Interviewer: The target is translation initiation factor IF-3 from Candidatus Azambacteria: MLPRPRLNNQIRVPQVRLIDETGTSVGIVDIKTALEMAYEKKLDLVEISPKAVPPVARIIDFGKFQYQQEKQLRKQKTKHKAAGLKLIKISLGIAENDAMIKIKKLVEFLESGHKVKVDMFLRGRERANKDFAEEKFKKFLLMIAVPYKTEQSLKKLPTGFNVVLSR

The starting design is a 74-residue minibinder: DKDVFEQMREALREAESASEVLEAFREIIDENEEFSLWDQLFIDSLEAVAETESDEEAARRFLAAFIDDMEDRQ

Predicted complex (target, then binder):
């Protein structure tokens, strides 16, 4: 089992590339400055990438994050959690060939009687042009050449789009 | 099938830019439901760093280190 990430004073390097609590890269700072920034926010400094030069560290609530991770892992271990719902993920920049592969999987799931969640996750700068991304998402759905029902209409999230389909 | 870390290393070798590598990493992670919230946090963090790094070679070094860090946590 690999060690847990180094936290706070366990981080023994002179400088880190710091990502603040909002997810914004602050740049390279002294470890003292990074620790002070985490302390001011009542959060933790977590070493994300120790092999980077300088190491990458991020300010987060580690206890909350670890709790959420444990919760996710328990859900993943129950096989019936995903029994009725299959997931198809696409990116904004998906190539046509890869899109066709995903469409084939989607159709197989629908014909087998599964519900299918189609999920587009938008990366940082992609979120700035959601109208374009929504158009691309809808064009992907048009590639589905079999009849289907929409169990959940298109849901717009800060991080992207999803829809749930069925036969 | 190639393991997921070899797929990432191949993307790093073949892509012409750090942006292309990041896109490939995201797709590889998204297609593998066994990746944890830690892996999502790490790729989000990597994107934040790469977006602020103007030196293409430095950005690619961050991406290479990222693969090794993910593999070591498995």
């Amino acid at each position: 089992m690999l060690p847990r990430p180094r936290l706070n004073n366990q981080i023994r390097v002179p400088q880190v590339r710091l990502i603040d609590e909002t997810g914004t890269s602050v740049g390279i700072v002294d470890i003292k400055t990074a620790l002070e920034m985490a302390y001011e926010k009542k959060l933790d400094l977590v070493e994300i990438s120790p092999k980077a030069v300088p190491p990458v560290a991020r300010i987060i609530d580690f206890g909350k994050f670890q709790y959420q991770q444990e919760k996710q892992l328990r859900k993943q271990k129950t096989k019936h959690k995903a029994a009725g719902l299959k997931l198809i993920k696409i990116s904004l920049g998906i190539a046509e060939n890869d899109a066709m592969i995903k469409i084939k999987k989607l159709v197989e799931f629908l014909e087998s009687g599964h519900k299918v969640k189609v999920d587009m996750f938008l990366r940082g700068r992609e979120r700035a042009n959601k109208d374009f991304a929504e158009e691309k998402f809808k064009k992907f759905l048009l590639m589905i050449a079999v009849p289907y029902k929409t169990e959940q209409s298109l849901k717009k999230l800060p991080t992207g789009f999803n829809v749930v389909l069925s036969r | 099938d190639k393991d997921v870390f070899e797929q990432m290393r191949e993307a790093l070798r073949e892509a012409e830019s750090a942006s292309e590598v990041l896109e490939a990493f995201r797709e590889i992670i998204d297609e593998n439901e066994e990746f944890s919230l830690w892996d999502q946090l790490f790729i989000d963090s990597l994107e934040a760093v790469a977006e602020t790094e103007s030196d293409e070679e430095a950005a690619r070094r961050f991406l290479a280190a990222f693969i090794d860090d993910m593999e070591d946590r498995q």

Where do they meet?

Designer: Mainly along binder helices 3 and 4. Binder Leu37, Trp38 and Leu41 cover a largely hydrophobic patch that includes target Val46, Ile48 and Phe65. Nearby, polar binder residues meet target Arg17, Ser49, Lys51 and Arg58. All structures and binding changes here are computed, with no measurement to confirm them.

Interviewer: The first round is p.Phe62Leu, in helix 4. What happens?

Designer: Binder Phe62 rests against target Arg17 and Ala52. Computed binding goes up, so this becomes the parent, the best design so far and the base for further substitutions. Leucine only grazes those residues and target Val56, but the binder shifts and its Phe66 settles on that valine. The smaller side chain may allow better seating.

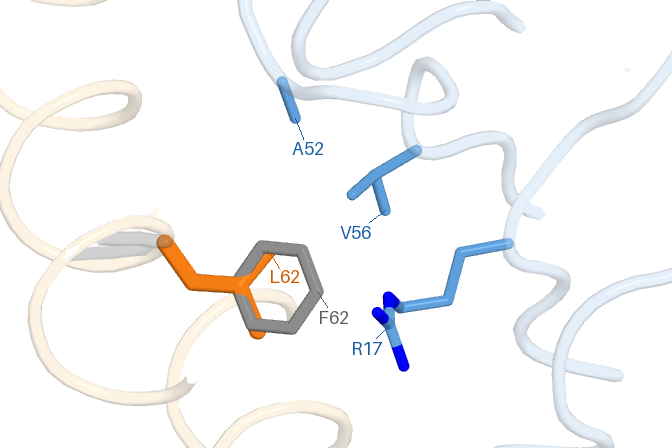
Binder p.Phe62Leu, with the old side chain in gray laid onto the new pose, the new one in orange, and target Arg17, Ala52 and Val56 in blue. Here and below, any dashes link polar atoms that lie close in one sampled model; the text counts only contacts that most of the models share.

Interviewer: And p.Glu27Gln, in helix 2?

Designer: Binder Glu27 has no lasting partner in the parent. Computed binding is about level, and the parent stays. Glutamine finds no partner either, so the charge seems to matter little.

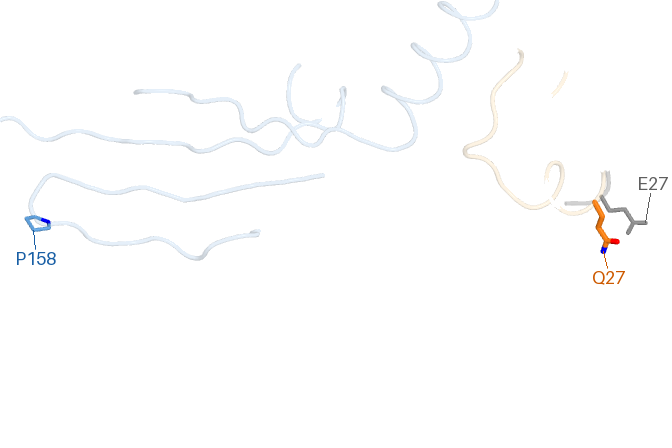
Binder p.Glu27Gln near target Pro158.

Interviewer: What about p.Leu41Ser, in helix 3?

Designer: Binder Leu41 lies against target Ile48, Arg58 and Phe65. The calculation disfavors the substitution, so leucine stays. Serine hydrogen-bonds to target Arg58 and still touches Phe65, but loses Ile48. The pose moves, and binder Phe66 loses its packing. A small polar group probably cannot replace leucine's hydrophobic bulk.

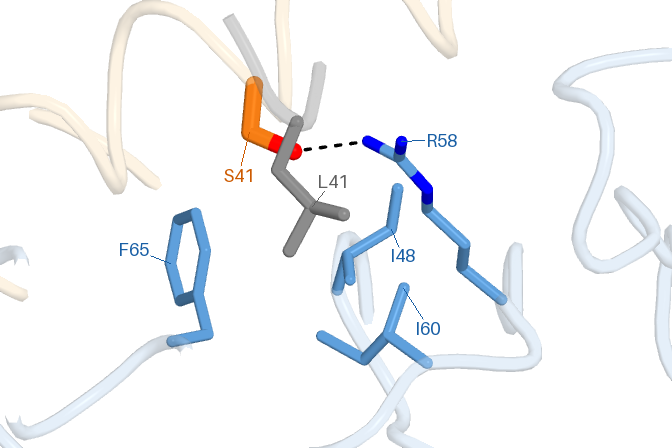
Binder p.Leu41Ser with target Ile48, Arg58, Ile60 and Phe65.

Interviewer: How do p.Phe42Gln and p.Ala48Lys fare together?

Designer: In helix 3, binder Phe42 leans on target Ile48, while binder Ala48 skims target Ile19, Gly23 and Ser25. Computed binding goes up, and both are kept. Glutamine retains the packing and adds a hydrogen bond to the backbone of target Ile48. Lysine reaches target Ile19 and Gly23. Either could help, as could contact changes elsewhere, including a salt bridge from binder Glu27 to target Lys155.

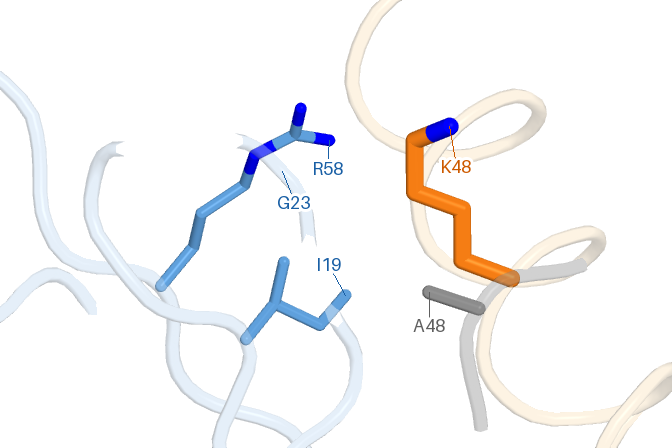
Binder p.Ala48Lys with target Ile19, Gly23 and Arg58.

Interviewer: What of p.Ser45Thr with p.Val49Ala, on the same helix?

Designer: Binder Ser45 hydrogen-bonds to target Arg58, and binder Val49 covers target Arg17, Ile19 and Val56. The calculation has no clear preference, so neither is kept. Threonine holds the bond and adds packing on target Ile19, Ile48 and Arg58, while alanine retains only target Arg17. A gain and a loss may cancel.

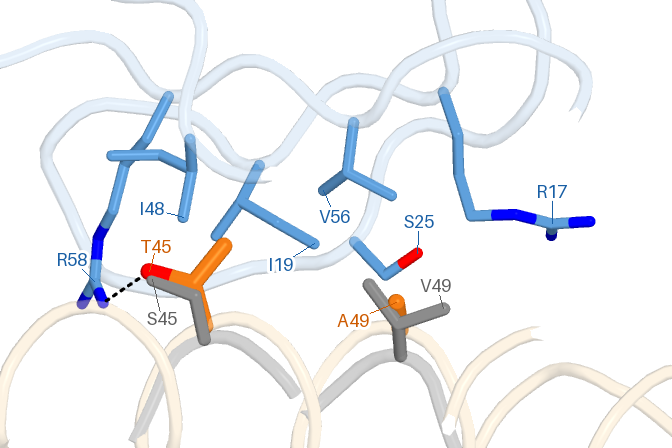
Binder p.Ser45Thr and p.Val49Ala with target Arg17, Ile19, Ile48, Val56 and Arg58.

Interviewer: And p.Glu34Tyr with p.Asp69Glu?

Designer: Binder Glu34, in a loop, hydrogen-bonds to target His80. Binder Asp69, in helix 4, bonds to target Ser49 and lies along Pro50 and Lys51. Computed binding hardly moves, and the parent stands. Tyrosine has no stable contact, while glutamate preserves aspartate's contacts and adds a bond to the backbone of target Lys51. Either acid seems to fit there.

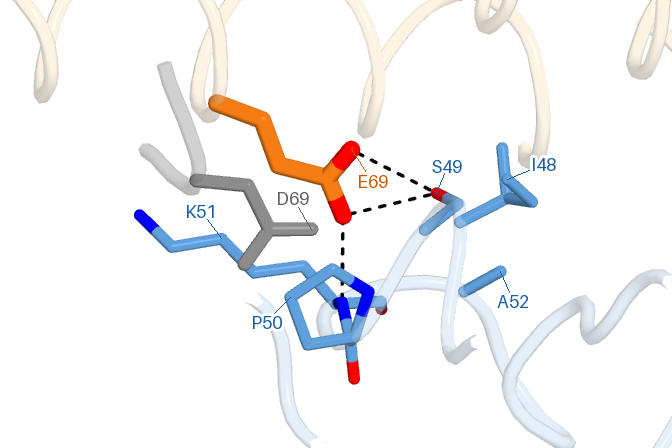
Binder p.Asp69Glu with target Ser49, Pro50, Lys51 and Ala52.

Interviewer: What comes of p.Glu23Gly with p.Glu34Ala?

Designer: Binder Glu23, in helix 2, touches target Pro158, and binder Glu34 has its bond to target His80. The computed result is neutral, so neither carries forward. Both contacts disappear, as does the bridge from binder Glu27 to target Lys155, suggesting that these outlying interactions contribute little.

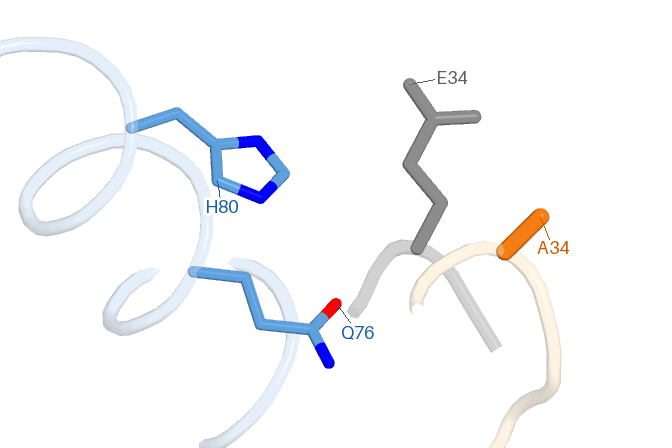
Binder p.Glu34Ala with target Gln76 and His80.

Interviewer: How about p.Glu53Lys with p.Leu62Tyr?

Designer: Binder Glu53, in a loop, forms a salt bridge with target Arg17, which binder Leu62 brushes. Computed binding goes down, and the pair is dropped. Tyrosine packs more closely and hydrogen-bonds to target Arg17 and the backbone of target Val53, but lysine puts a positive charge beside that arginine. Repulsion is a plausible cause, though restoring a large ring at position 62 may also cost something.

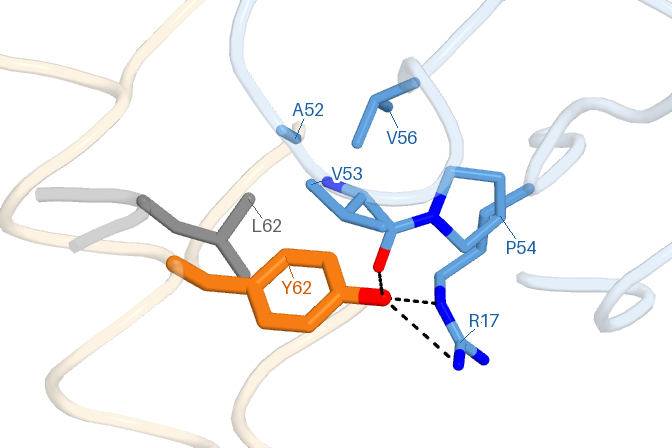
Binder p.Leu62Tyr with target Arg17, Ala52, Val53 and Val56.

Interviewer: Back in helix 3, what do p.Gln40Lys and p.Leu46Val do?

Designer: Binder Gln40 just reaches target Gln72, and binder Leu46 has no persistent target contact. The pair is favored by the calculation and joins the parent. The new side chains engage the target no more than the old ones, although binder Leu62 now rests on target Arg17. Their own contacts do not explain the gain.

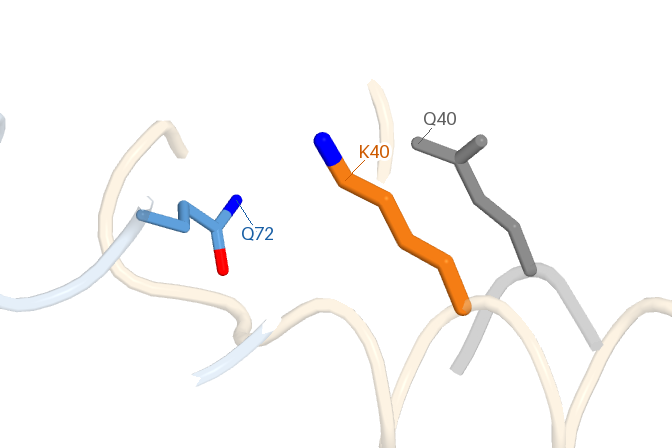
Binder p.Gln40Lys near target Gln72.

Interviewer: And p.Glu10Ser with p.Glu20Asp?

Designer: These binder glutamates, in helices 1 and 2, form salt bridges with target Lys89 and Arg127 respectively. Computed binding is essentially unchanged, and the parent remains. Both bridges go, leaving serine faintly touching target Phe121. Such pairs may be worth little where water competes for the charges.

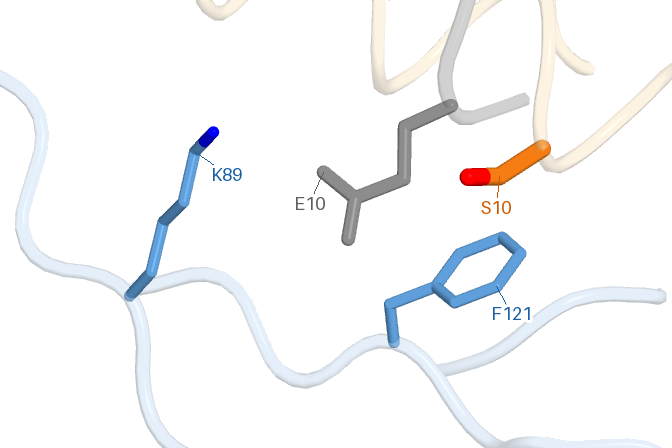
Binder p.Glu10Ser with target Lys89 and Phe121.

Interviewer: What happens with p.Glu20Trp and p.Phe66Ser?

Designer: Binder Glu20 pairs with target Arg127, while binder Phe66, in helix 4, now only grazes target Ser49. This round is disfavored by the calculation and set aside. Tryptophan lies on target Arg127 and Pro158, and serine stays marginal, but binder Gln42 loses its bond to the target backbone. Losing bulk at position 66 might loosen the binder's own packing, though the tryptophan could also be responsible.

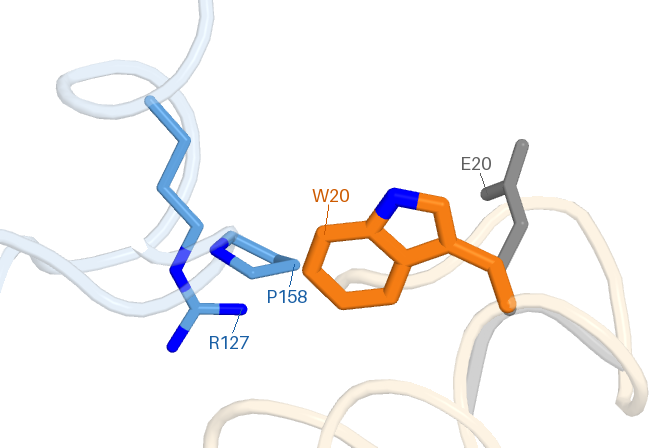
Binder p.Glu20Trp, with the old binder laid onto the new pose, near target Arg127 and Pro158.

Interviewer: What about p.Ser45Thr again, now with p.Phe66Leu?

Designer: Binder Ser45 still bonds to target Arg58, and binder Phe66 skims target Ser49. Computed binding goes up, making this the parent. Threonine again keeps the bond and packs against target Ile19, Ile48 and Arg58, while leucine hardly meets the target. Binder Glu31 and Thr52 gain hydrogen bonds to target Asn162 and Ser25 respectively. The extra methyl may pay off with binder Val49 present, but its effect cannot be separated from the leucine's.

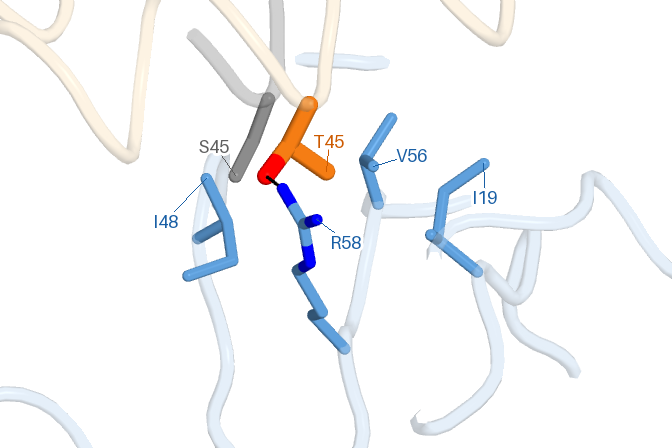
Binder p.Ser45Thr with target Ile19, Ile48, Val56 and Arg58.

Interviewer: And p.Leu41Phe with p.Asp72Asn?

Designer: Binder Leu41 sits among target Ile48, Arg58 and Phe65, and binder Asp72, in helix 4, forms a salt bridge with target Lys51. Computed binding goes down sharply, so the parent stays. Phenylalanine keeps leucine's contacts and adds target Ile60, but asparagine loses the bridge, and binder Leu37 loses its packing on target Gln72. Crowding by the ring, the missing charge, or both could account for it.

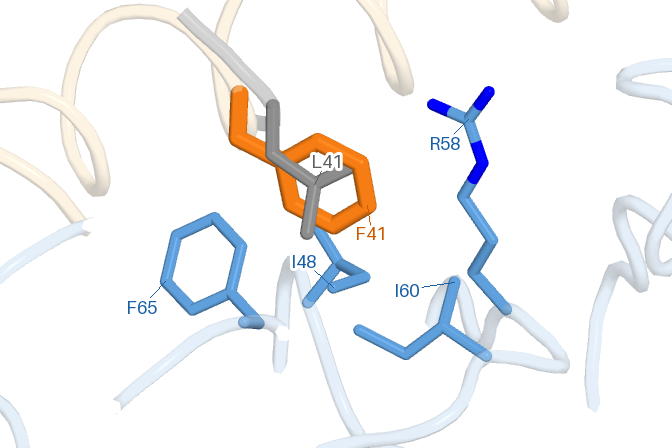
Binder p.Leu41Phe with target Ile48, Arg58, Ile60 and Phe65.

Interviewer: How do p.Asp68Trp and p.Asp69Trp fare?

Designer: Binder Asp68 lightly touches target Lys51, while binder Asp69 hydrogen-bonds to that lysine's backbone and to target Ser49. The calculation strongly disfavors the pair, and it is dropped. Both rings rest on target Lys51, and binder Trp69 also meets target Pro50, but the hydrogen bonds are gone. Bulk appears a poor trade for polar bonds and negative charge beside this lysine.

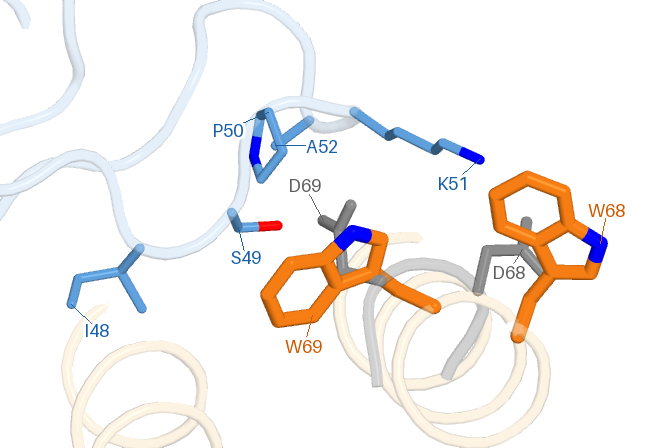
Binder p.Asp68Trp and p.Asp69Trp with target Ser49, Pro50, Lys51 and Ala52.

Interviewer: What does p.Glu47Gln do?

Designer: Binder Glu47, in helix 3, has no regular target partner in the parent. Computed binding holds about steady, and glutamate stays. Glutamine is equally unengaged. The pose shifts, and binder Glu10 and Glu31 lose bonds to target Arg123 and Asn162, apparently at little cost.

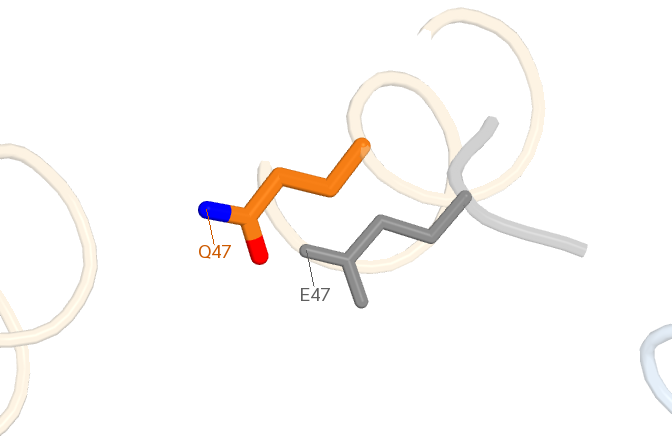
Binder p.Glu47Gln, with no target residue close enough to draw.

Interviewer: And p.Asp3Arg, in helix 1?

Designer: Binder Asp3 holds target Lys89 through packing, a salt bridge and a backbone hydrogen bond. The calculation is roughly indifferent, so the parent is retained. Arginine keeps none of these contacts, which again suggests that helix 1 carries little of the interface.

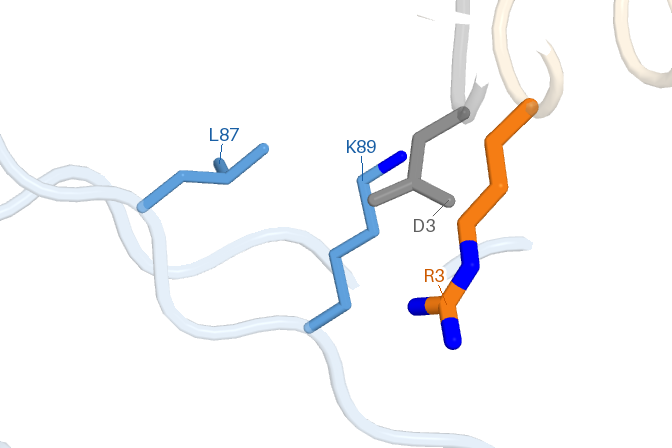
Binder p.Asp3Arg with target Leu87 and Lys89.

Interviewer: What about p.Glu27Lys?

Designer: In this parent, binder Glu27 touches target Pro158. Computed binding is much the same, and the substitution is not kept. Lysine finds no lasting contact, and the pose shifts. Together with the glutamine result, this suggests that position 27 is insensitive to charge.

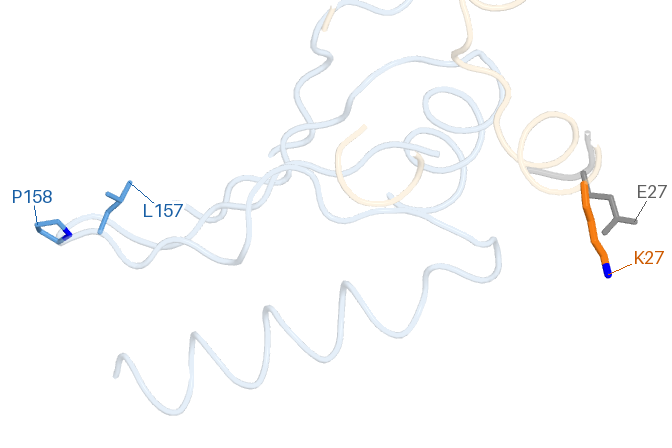
Binder p.Glu27Lys with target Leu157 and Pro158.

Interviewer: Which design comes out best overall?

Designer: The one carrying p.Gln40Lys, p.Phe42Gln, p.Ser45Thr, p.Leu46Val, p.Ala48Lys, p.Phe62Leu and p.Phe66Leu. The calculation favors it far above the start, and its interface is predicted with confidence. Its sequence is: DKDVFEQMREALREAESASEVLEAFREIIDENEEFSLWDKLQIDTVEKVAETESDEEAARRLLAALIDDMEDRQ

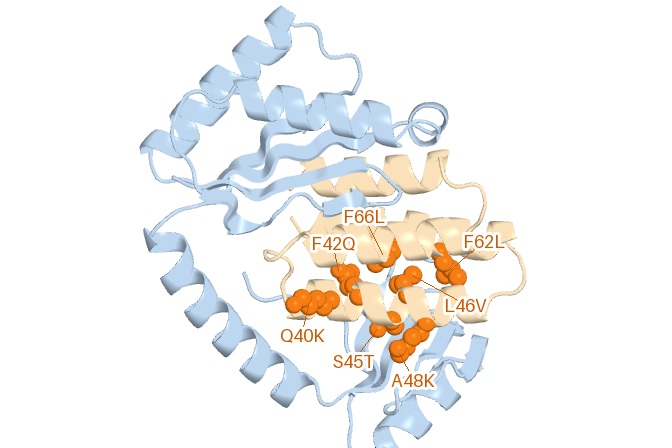
The whole final complex, with the target in pale blue, the binder in pale orange and side chains that differ from the start as orange spheres.

Interviewer: So what does this target want from a binder?

Designer: The predictions favor an interface carried by helices 3 and 4. Binder Leu37 and Trp38, never varied, cover the patch around target Phe65 alongside Leu41, where a medium hydrophobic side chain looks best. Binder Gln42 and Thr45 combine packing with hydrogen bonds to target Ile48 and Arg58, while binder Lys48 and Val49 reach target Gly23 and Ile19. Leucine is favored over phenylalanine at binder position 62 and also suits 66. Acids at binder positions 53, 69 and 72 complement target Arg17, Ser49 and Lys51.

The predictions argue against serine at binder position 41. Less certainly, because these come in pairs, they disfavor phenylalanine at 41, lysine at 53, tyrosine at 62, serine at 66, tryptophan at 20, 68 or 69, and losing the charge at 72. The salt bridges varied on helices 1 and 2 appear to add little to computed binding.